Designing a minibinder against SecB

A phenylalanine, set on a helix close to an exposed β-strand, marked our site on the protein-export protein SecB from Alphaproteobacteria. Every structure and binding outcome you will hear about was predicted by computer, and none was measured.

The target sequence was: MATQNGGPTQNAAPSLNVLAQYIKDFSFENPNAPRSLAAPPSQPDVNIQIHVNARPGGNGEFEVELKIDGGASIEGNTLFAFELVYAGVFRILNVPEESLQPVALIECPRLLFPFARQIIADAVRNGGFPPLMIDPVDFAALFQQRMQQEGQRIQA

Our 92-residue binder began as: SDEVTADNLEWQSMTIQLDSKGKIKEVTLVSVLKVESESQIEKAKEYNNNFFKEFLEIYRAAEGVKDLDITITEEIDGLIVKQTLTFIPKNQ

Predicted complex (target, then binder):
């Protein structure tokens, strides 16, 4: 737990550390196999929902869950469906109070996303379909620039 | 004293619905606080509203979208203050 050097509190730079990460729940279904693996007559509909949950644990710690639900269907007939809850415990230090929740809801899931994406892609491939590579939501990049600006203001 | 901070936070969530092309169709934010007395309820609403404003500023800057359909609802049950923001991007 002691990855932080004990620098001065008011001059210390913002930091975000991943203390642990893990799958909390995962399911994959291909209920109409082997028929679902035949060449489809039309383009499948893909639906993805992303849900992030953040719970404070005290002392700057948050458990952040990145839940990704989705699947593919053709005219209402399921090809495959999945549900993944991928989570991590994060420690957020030296960040203004108003920035804690955006870090927990935007930056933390951005760090978890590459792992969650690969888990889903592997499951879809093992289901007999081309892997589904889910693209991240792009607004996280601006938040990272904002963290740098907050550090400069604290030092000033 | 009567300040409401992250210590009052029970949980928060963000849900993103994507369309078939991977574009954002709808975003829902939920923030739930537990206060110590009824005198803090309005401060809890202010805390949640500040959180929503910060998030919307981040979203607008990142996506370049200035026009959003926004709905805010609240549920207050004793000392539990739950507020929900839903927004839908308009006119790309």
């Amino acid at each position: 737990m002691a990855t932080q050097n004990g620098g001065p509190t008011q001059n210390a730079a913002p930091s975000l550390n991943v203390l642990a990460q893990y799958i909390k729940d995962f399911s994959f279904e291909n209920p109409n196999a082997p028929r679902s693996l035949a060449a489809p007559p039309s383009q499948p509909d893909v639906n993805i929902q992303i849900h992030v949950n953040a719970r404070p644990g005290g002392n700057g710690e948050f458990e952040v869950e990145l839940k990704i639900d989705g699947g593919a269907s053709i005219e209402g007939n399921t090809l495959f469906a999945f549900e993944l809850v991928y989570a991590g415990v994060f420690r957020i230090l030296n960040v203004p109070e108003e920035s804690l929740q955006p870090v927990a809801l935007i930056e933390c899931p951005r760090l978890l996303f590459p792992f969650a994406r690969q888990i889903i892609a592997d499951a879809v491939r093992n289901g007999g379909f081309p892997p589904l590579m889910i693209d991240p939501v792009d607004f996280a990049a601006l938040f990272q620039q904002r963290m740098q600006q907050e550090g400069q203001r604290i030092q000033a | 004293s009567d300040e409401v901070t992250a210590d009052n936070l029970e949980w928060q969530s963000m849900t993103i619905q994507l369309d078939s092309k991977g574009k954002i169709k709808e975003v829902t934010l939920v923030s739930v606080l537990k206060v110590e007395s009824e005198s803090q309820i309005e401060k809890a609403k202010e805390y949640n509203n500040n959180f929503f404003k910060e998030f919307l500023e981040i979203y607008r800057a990142a996506e370049g979208v200035k026009d959003l359909d926004i709905t805010i609802t609240e549920e207050i049950d004793g000392l539990i203050v739950k507020q929900t923001l839903t927004f839908i991007p308009k006119n790309q």

The binder's first strand paired with the target strand running from Ile48 to Ala54, while its helix lay across target Leu105, Ile106 and that phenylalanine, Phe139. A script chose the changes, and each variant was compared with the parent sequence, meaning the best design up to that point.

1. We began with Q12A. Binder Gln12 made a backbone hydrogen bond to target Ala54 and rested against Gln101 and Leu105. With Q12A, the binder ended up binding better in the prediction, and this became the parent sequence. Alanine kept the backbone bond and gave up the side-chain contacts. Perhaps a polar amide had been an awkward neighbour for the greasy Leu105.

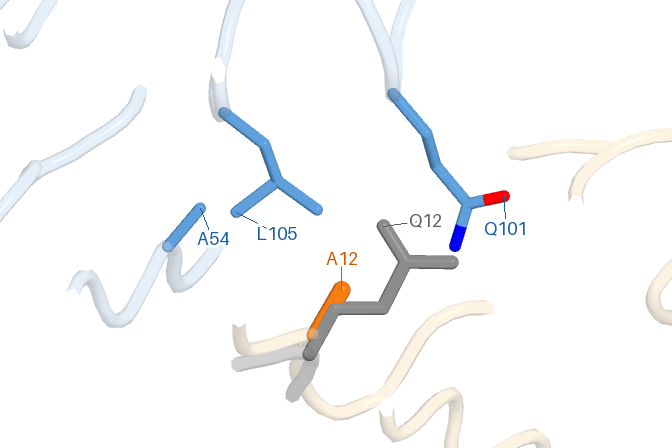
Q12A beside target Ala54, Gln101 and Leu105, with the old side chain gray, the new one orange and target residues blue. These views use one predicted model apiece and draw its polar contacts as dashes; some don't hold up in repeat predictions, and the text doesn't count them.

2. Next came A12I+T15Y+A62M. Binder Ala12 bonded to target Ala54, Thr15 touched Gln49 and hydrogen-bonded to His51, and Ala62 met Leu142. As a result of these changes, predicted affinity toward the target was neither gained nor lost. Ile12 reached Gln101 and Leu105, Tyr15 hydrogen-bonded to Gln49, and Met62 added Phe139. The extra bulk seemed tolerated, but together it bought nothing.

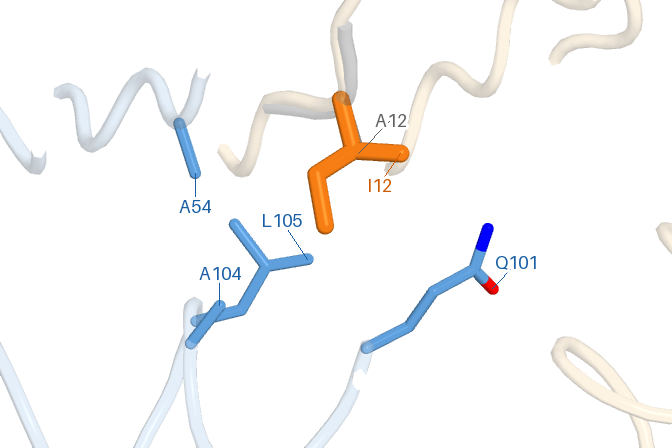
A12I with target Ala54, Gln101, Ala104 and Leu105.

3. W11E replaced a binder tryptophan that leaned on target Arg55. As a result, modelled affinity held. The glutamate formed a salt bridge with the same arginine, so charge pairing apparently made a fair trade for the aromatic contact.

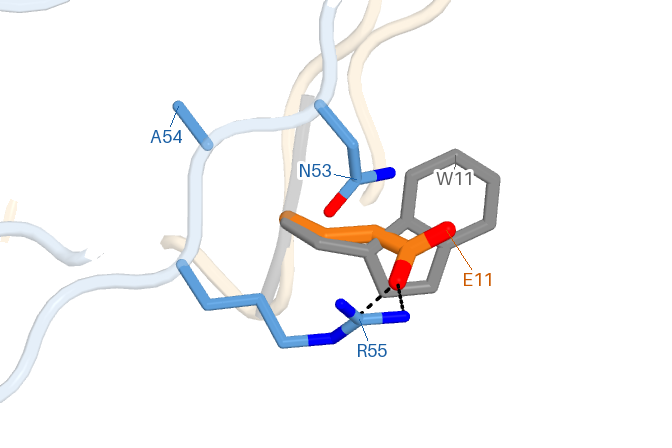
W11E with target Asn53, Ala54 and Arg55.

4. In A12N+Y47F+Y59F, binder Ala12 had its backbone bond to target Ala54, Tyr47 grazed Glu97 and Gln101, and Tyr59 lay against Phe139. These changes in the binder greatly weakened predicted binding. Asn12 met Leu105, Phe47 remained peripheral, and Phe59 shifted to Leu142. Binder Phe51 also lost target Pro102, and binder Glu57 its salt bridge to Arg146. An amide beside Leu105 may have been costly, but so may the missing tyrosine hydroxyls.

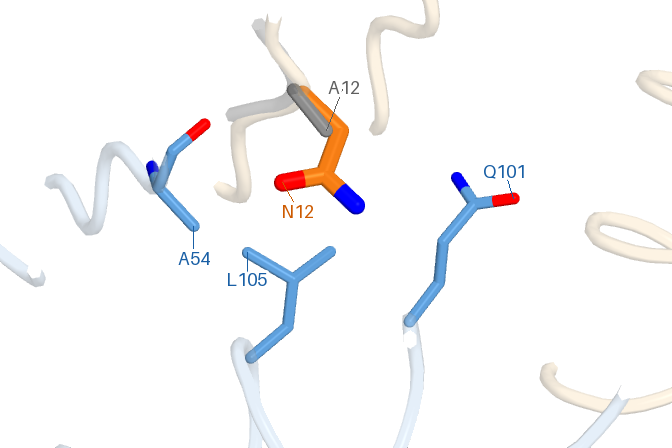
A12N with target Ala54, Gln101 and Leu105.

5. Then came A6V+Y47W+E54P. Binder Ala6 hydrogen-bonded through its backbone to target Glu97, Tyr47 brushed Glu97 and Gln101, and Glu54 formed a salt bridge with Arg146. With this trio, the binder ended up binding worse in the model. Val6 added Leu100 and Trp47 settled against Gln101, while Pro54 lost the bridge. I would suspect the proline, which lacks the backbone NH a helix needs, though it was not tested alone.

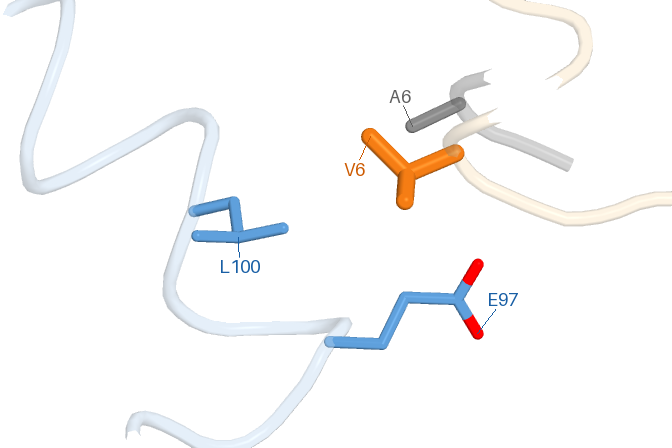
A6V with target Glu97 and Leu100.

6. In T15V+K21N+I72V, binder Thr15 touched target Gln49 and hydrogen-bonded to His51, whereas Lys21 and Ile72 had no lasting partner on the target. Computed affinity toward the target was neither gained nor lost. Val15 touched the same residues without the hydrogen bond, suggesting that the hydroxyl was dispensable. The other two positions stayed out of the interface.

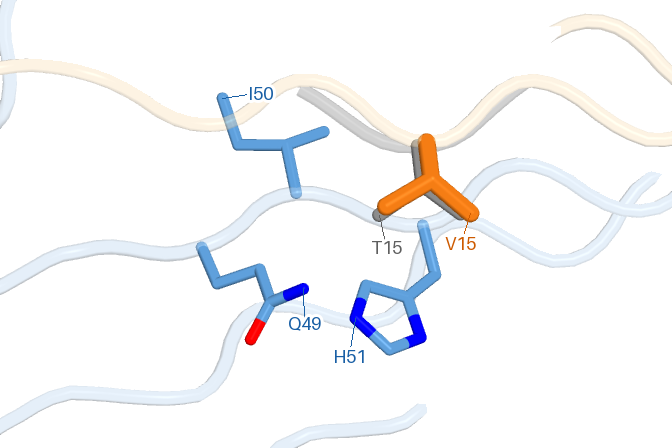
T15V with target Gln49, Ile50 and His51.

7. I16M changed a binder residue that paired through its backbone with target Ile50 and nestled against Val137 and Phe139. As a result of I16M, predicted affinity held. Methionine kept the pairing and Phe139, and exchanged Val137 for side-chain contact with Ile50. This hydrophobic patch seemed to accept either shape.

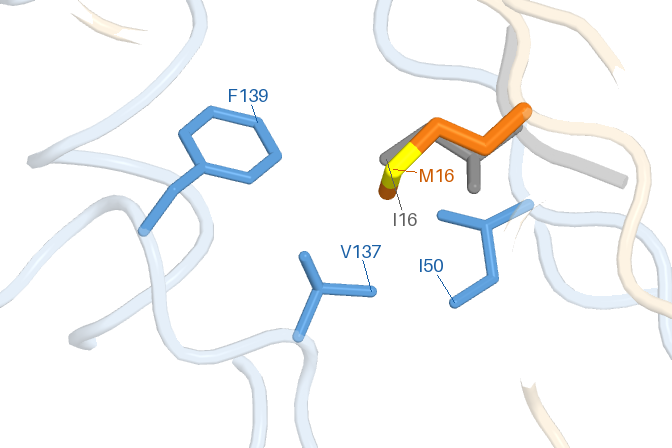
I16M with target Ile50, Val137 and Phe139.

8. With I58L we moved to the helix, where binder Ile58 sat against target Leu142 and Arg146. This swap in the binder left modelled binding as it was. Leucine touched Phe143 and Arg146, probably offering much the same nonpolar surface with different branching.

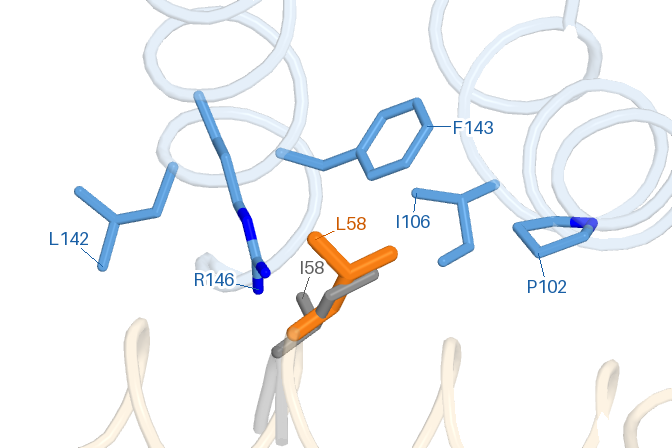
I58L with target Pro102, Ile106, Leu142, Phe143 and Arg146.

9. Now consider I16R+S31T+F55V. Binder Ile16 contacted target Val137 and Phe139, Ser31 hydrogen-bonded to Gln101, and Phe55 covered Ile106 and Phe139. Here the binder ended up with worse predicted binding. Arg16 kept only the backbone pairing, while Thr31 and Val55 scarcely reached Gln101 and Ile106, respectively. Binder Met14 also lost its packing against Val52, and binder Glu54 its salt bridge. Adding charge and removing a ring probably left the hydrophobic patch poorly covered.

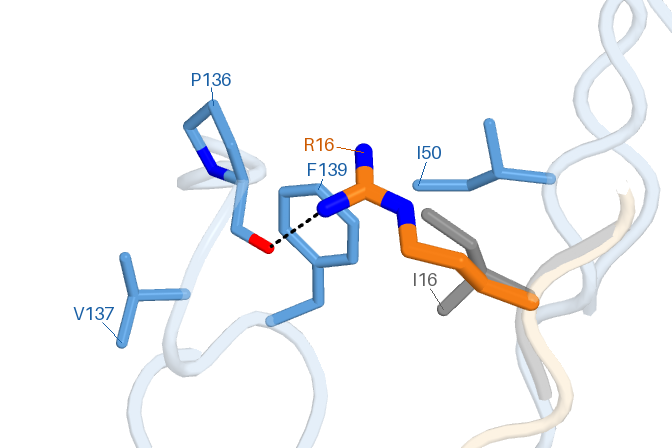
I16R with target Ile50, Pro136, Val137 and Phe139.

10. In E54I+E63Q+V65D, binder Glu54 had its salt bridge to target Arg146, Glu63 grazed Leu142, and Val65 made no regular contact. As a result of these changes, affinity toward the target was predicted to be gained, and this became the parent sequence. Ile54 lay against Glu98 and Pro102, while Gln63 stayed marginal and Asp65 stayed clear. Binder Tyr47 picked up target Glu97 and binder Ile58 picked up Ile106, though binder Glu57 lost its bridge to Arg146. Nonpolar packing near Pro102 may have outweighed exposed salt bridges, but no change was isolated.

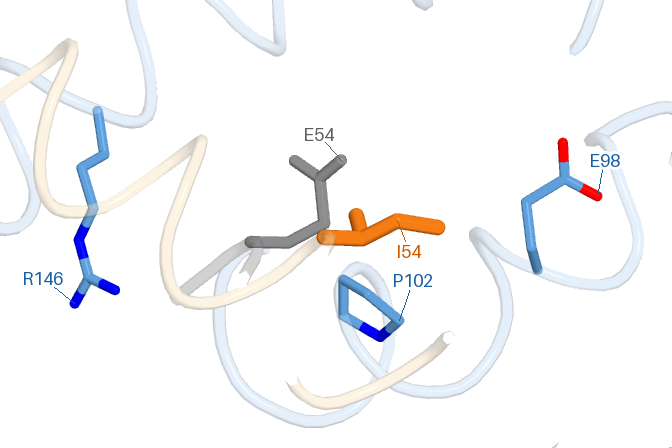
E54I with target Glu98, Pro102 and Arg146.

11. Q63K altered the binder glutamine that skimmed target Leu142 and Gln145. As a result, computed affinity held. Lysine found no consistent partner, as might be expected at a position facing mostly solvent.

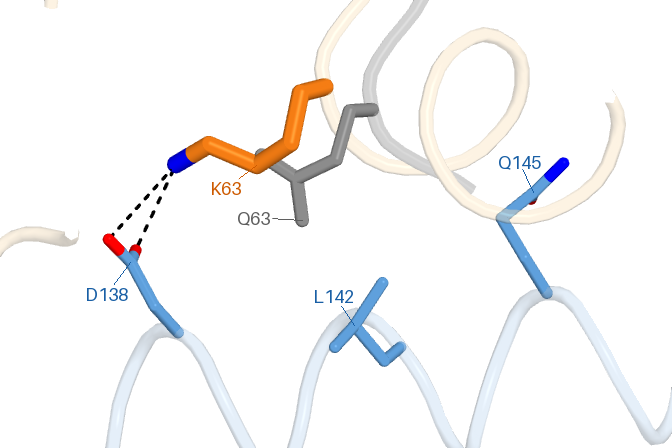
Q63K with target Asp138, Leu142 and Gln145.

12. Q17N shortened a binder side chain that was only lightly touching target Gln49. This shortening left predicted binding unchanged. Asparagine hydrogen-bonded to Gln49, while binder Trp11 lost contact with target Arg55. The two may have cancelled, or neither may have mattered much.

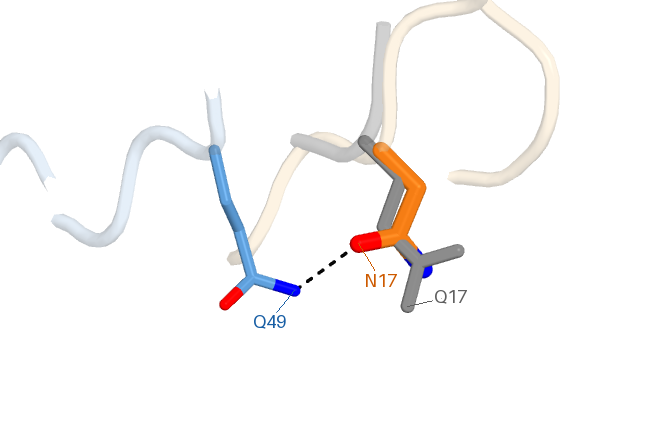
Q17N with target Gln49.

13. N50I replaced a binder asparagine just within reach of target Glu98. With N50I, the binder ended up binding about as well as before in the model. Isoleucine rested against Glu98, binder Phe55 and Tyr59 regained target Phe139, and binder Glu57 recovered its salt bridge. The contacts did not explain why no benefit followed.

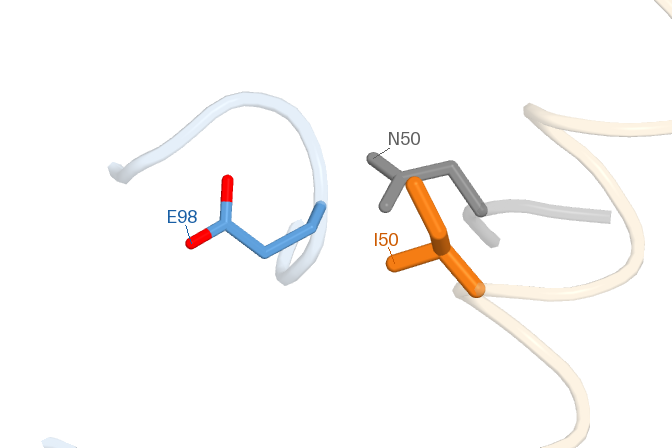
N50I with target Glu98.

14. In A12E+I58F+Y59K, binder Ala12 bonded to target Ala54, Ile58 touched Ile106 and Glu150, and Tyr59 lay on Leu142. As a result of these changes, predicted affinity toward the target was lost, the variant falling below the parent sequence. Glu12 hydrogen-bonded to Gln101 and met Leu105, Phe58 moved to Leu142, Phe143 and Arg146, and Lys59 hardly reached Leu142. Charges beside the target's leucines may have cost more than the new contacts returned.

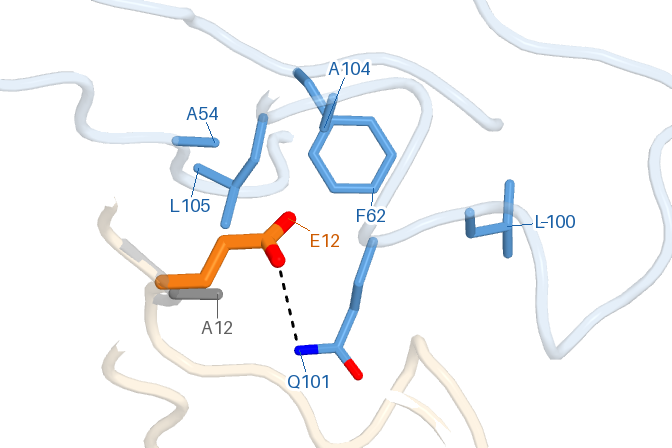
A12E with target Ala54, Phe62, Leu100, Gln101, Ala104 and Leu105.

15. Next was M14N+Y47F+A61E. Binder Met14 reached target Val52, Leu105 and Phe143, Tyr47 hydrogen-bonded to Glu97, and the backbone of Ala61 bonded to Gln149. As a result, modelled affinity decreased. Asn14 kept the strand pairing, but its side chain touched only Leu105. Phe47 lost the hydrogen bond, and Glu61 formed a salt bridge with Arg146. A polar residue in a hydrophobic recess was a plausible cause, as was the missing hydroxyl.

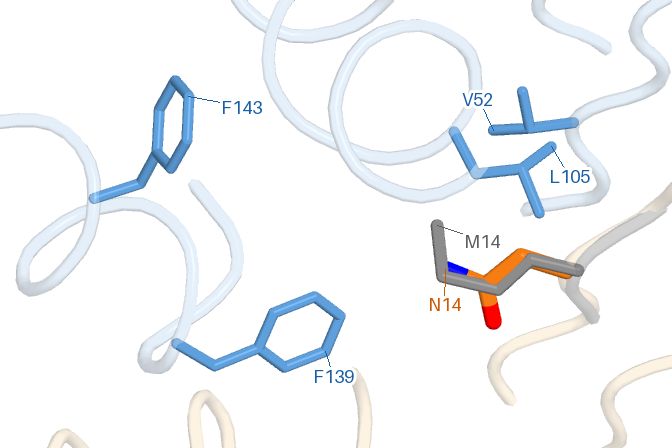
M14N with target Val52, Leu105, Phe139 and Phe143.

16. In W11E+M14L+T15I, binder Trp11 leaned on target Arg55, Met14 touched Val52, Leu105 and Phe143, and Thr15 met Gln49 and His51. These changes in the binder left expected binding where it was. Glu11 bridged to Arg55 and hydrogen-bonded to Asn53, and Ile15 rested on His51. Leu14 kept the pairing and Leu105, just as asparagine had, hinting that nonpolar character mattered more there than reach.

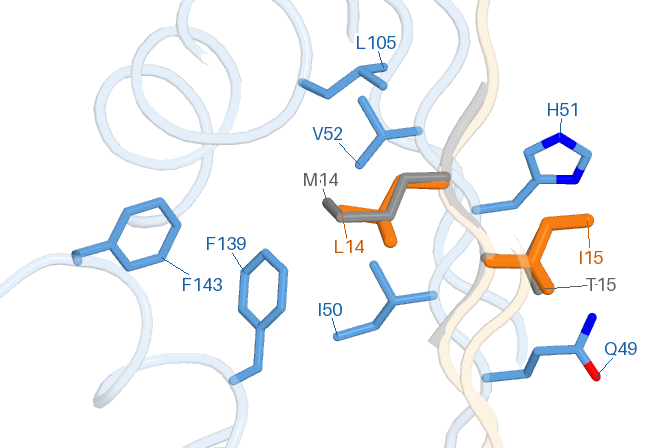
M14L+T15I with target Gln49, Ile50, His51, Val52, Leu105, Phe139 and Phe143.

The best design overall was variant 10, carrying Q12A+E54I+E63Q+V65D. It was predicted to bind far better than the starting design, with a confidently modelled interface.

Its sequence was: SDEVTADNLEWASMTIQLDSKGKIKEVTLVSVLKVESESQIEKAKEYNNNFFKIFLEIYRAAQGDKDLDITITEEIDGLIVKQTLTFIPKNQ

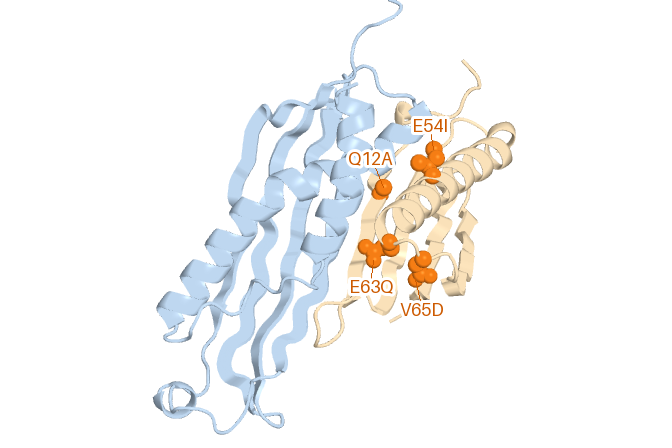
The final complex, with the target pale blue, the binder pale orange and side chains that differ from the start as orange spheres.

So what did this target want? The predictions favored a binder strand pairing with target Ile50, Val52 and Ala54 through binder positions 16, 14 and 12. They favored alanine at 12, the only change that helped on its own, and nonpolar side chains at 14 and 16, facing target Leu105 and Phe139. Along the binder helix, they favored hydrophobic cover of target Pro102, Leu105, Ile106 and Leu142, supplied by Phe51, Ile54, Phe55, Ile58 and Tyr59, with Tyr47 bonding to target Glu97. Binder positions 11, 15, 17, 50 and 63 were forgiving, and extra polar contacts at the rim brought no predicted gain.

The predictions disfavored polar or charged side chains at binder positions 12, 14 and 16, proline within the helix, and replacing Tyr47, Phe55 or Tyr59. Those warnings came largely from combined changes, so take each as a reasonable suspicion.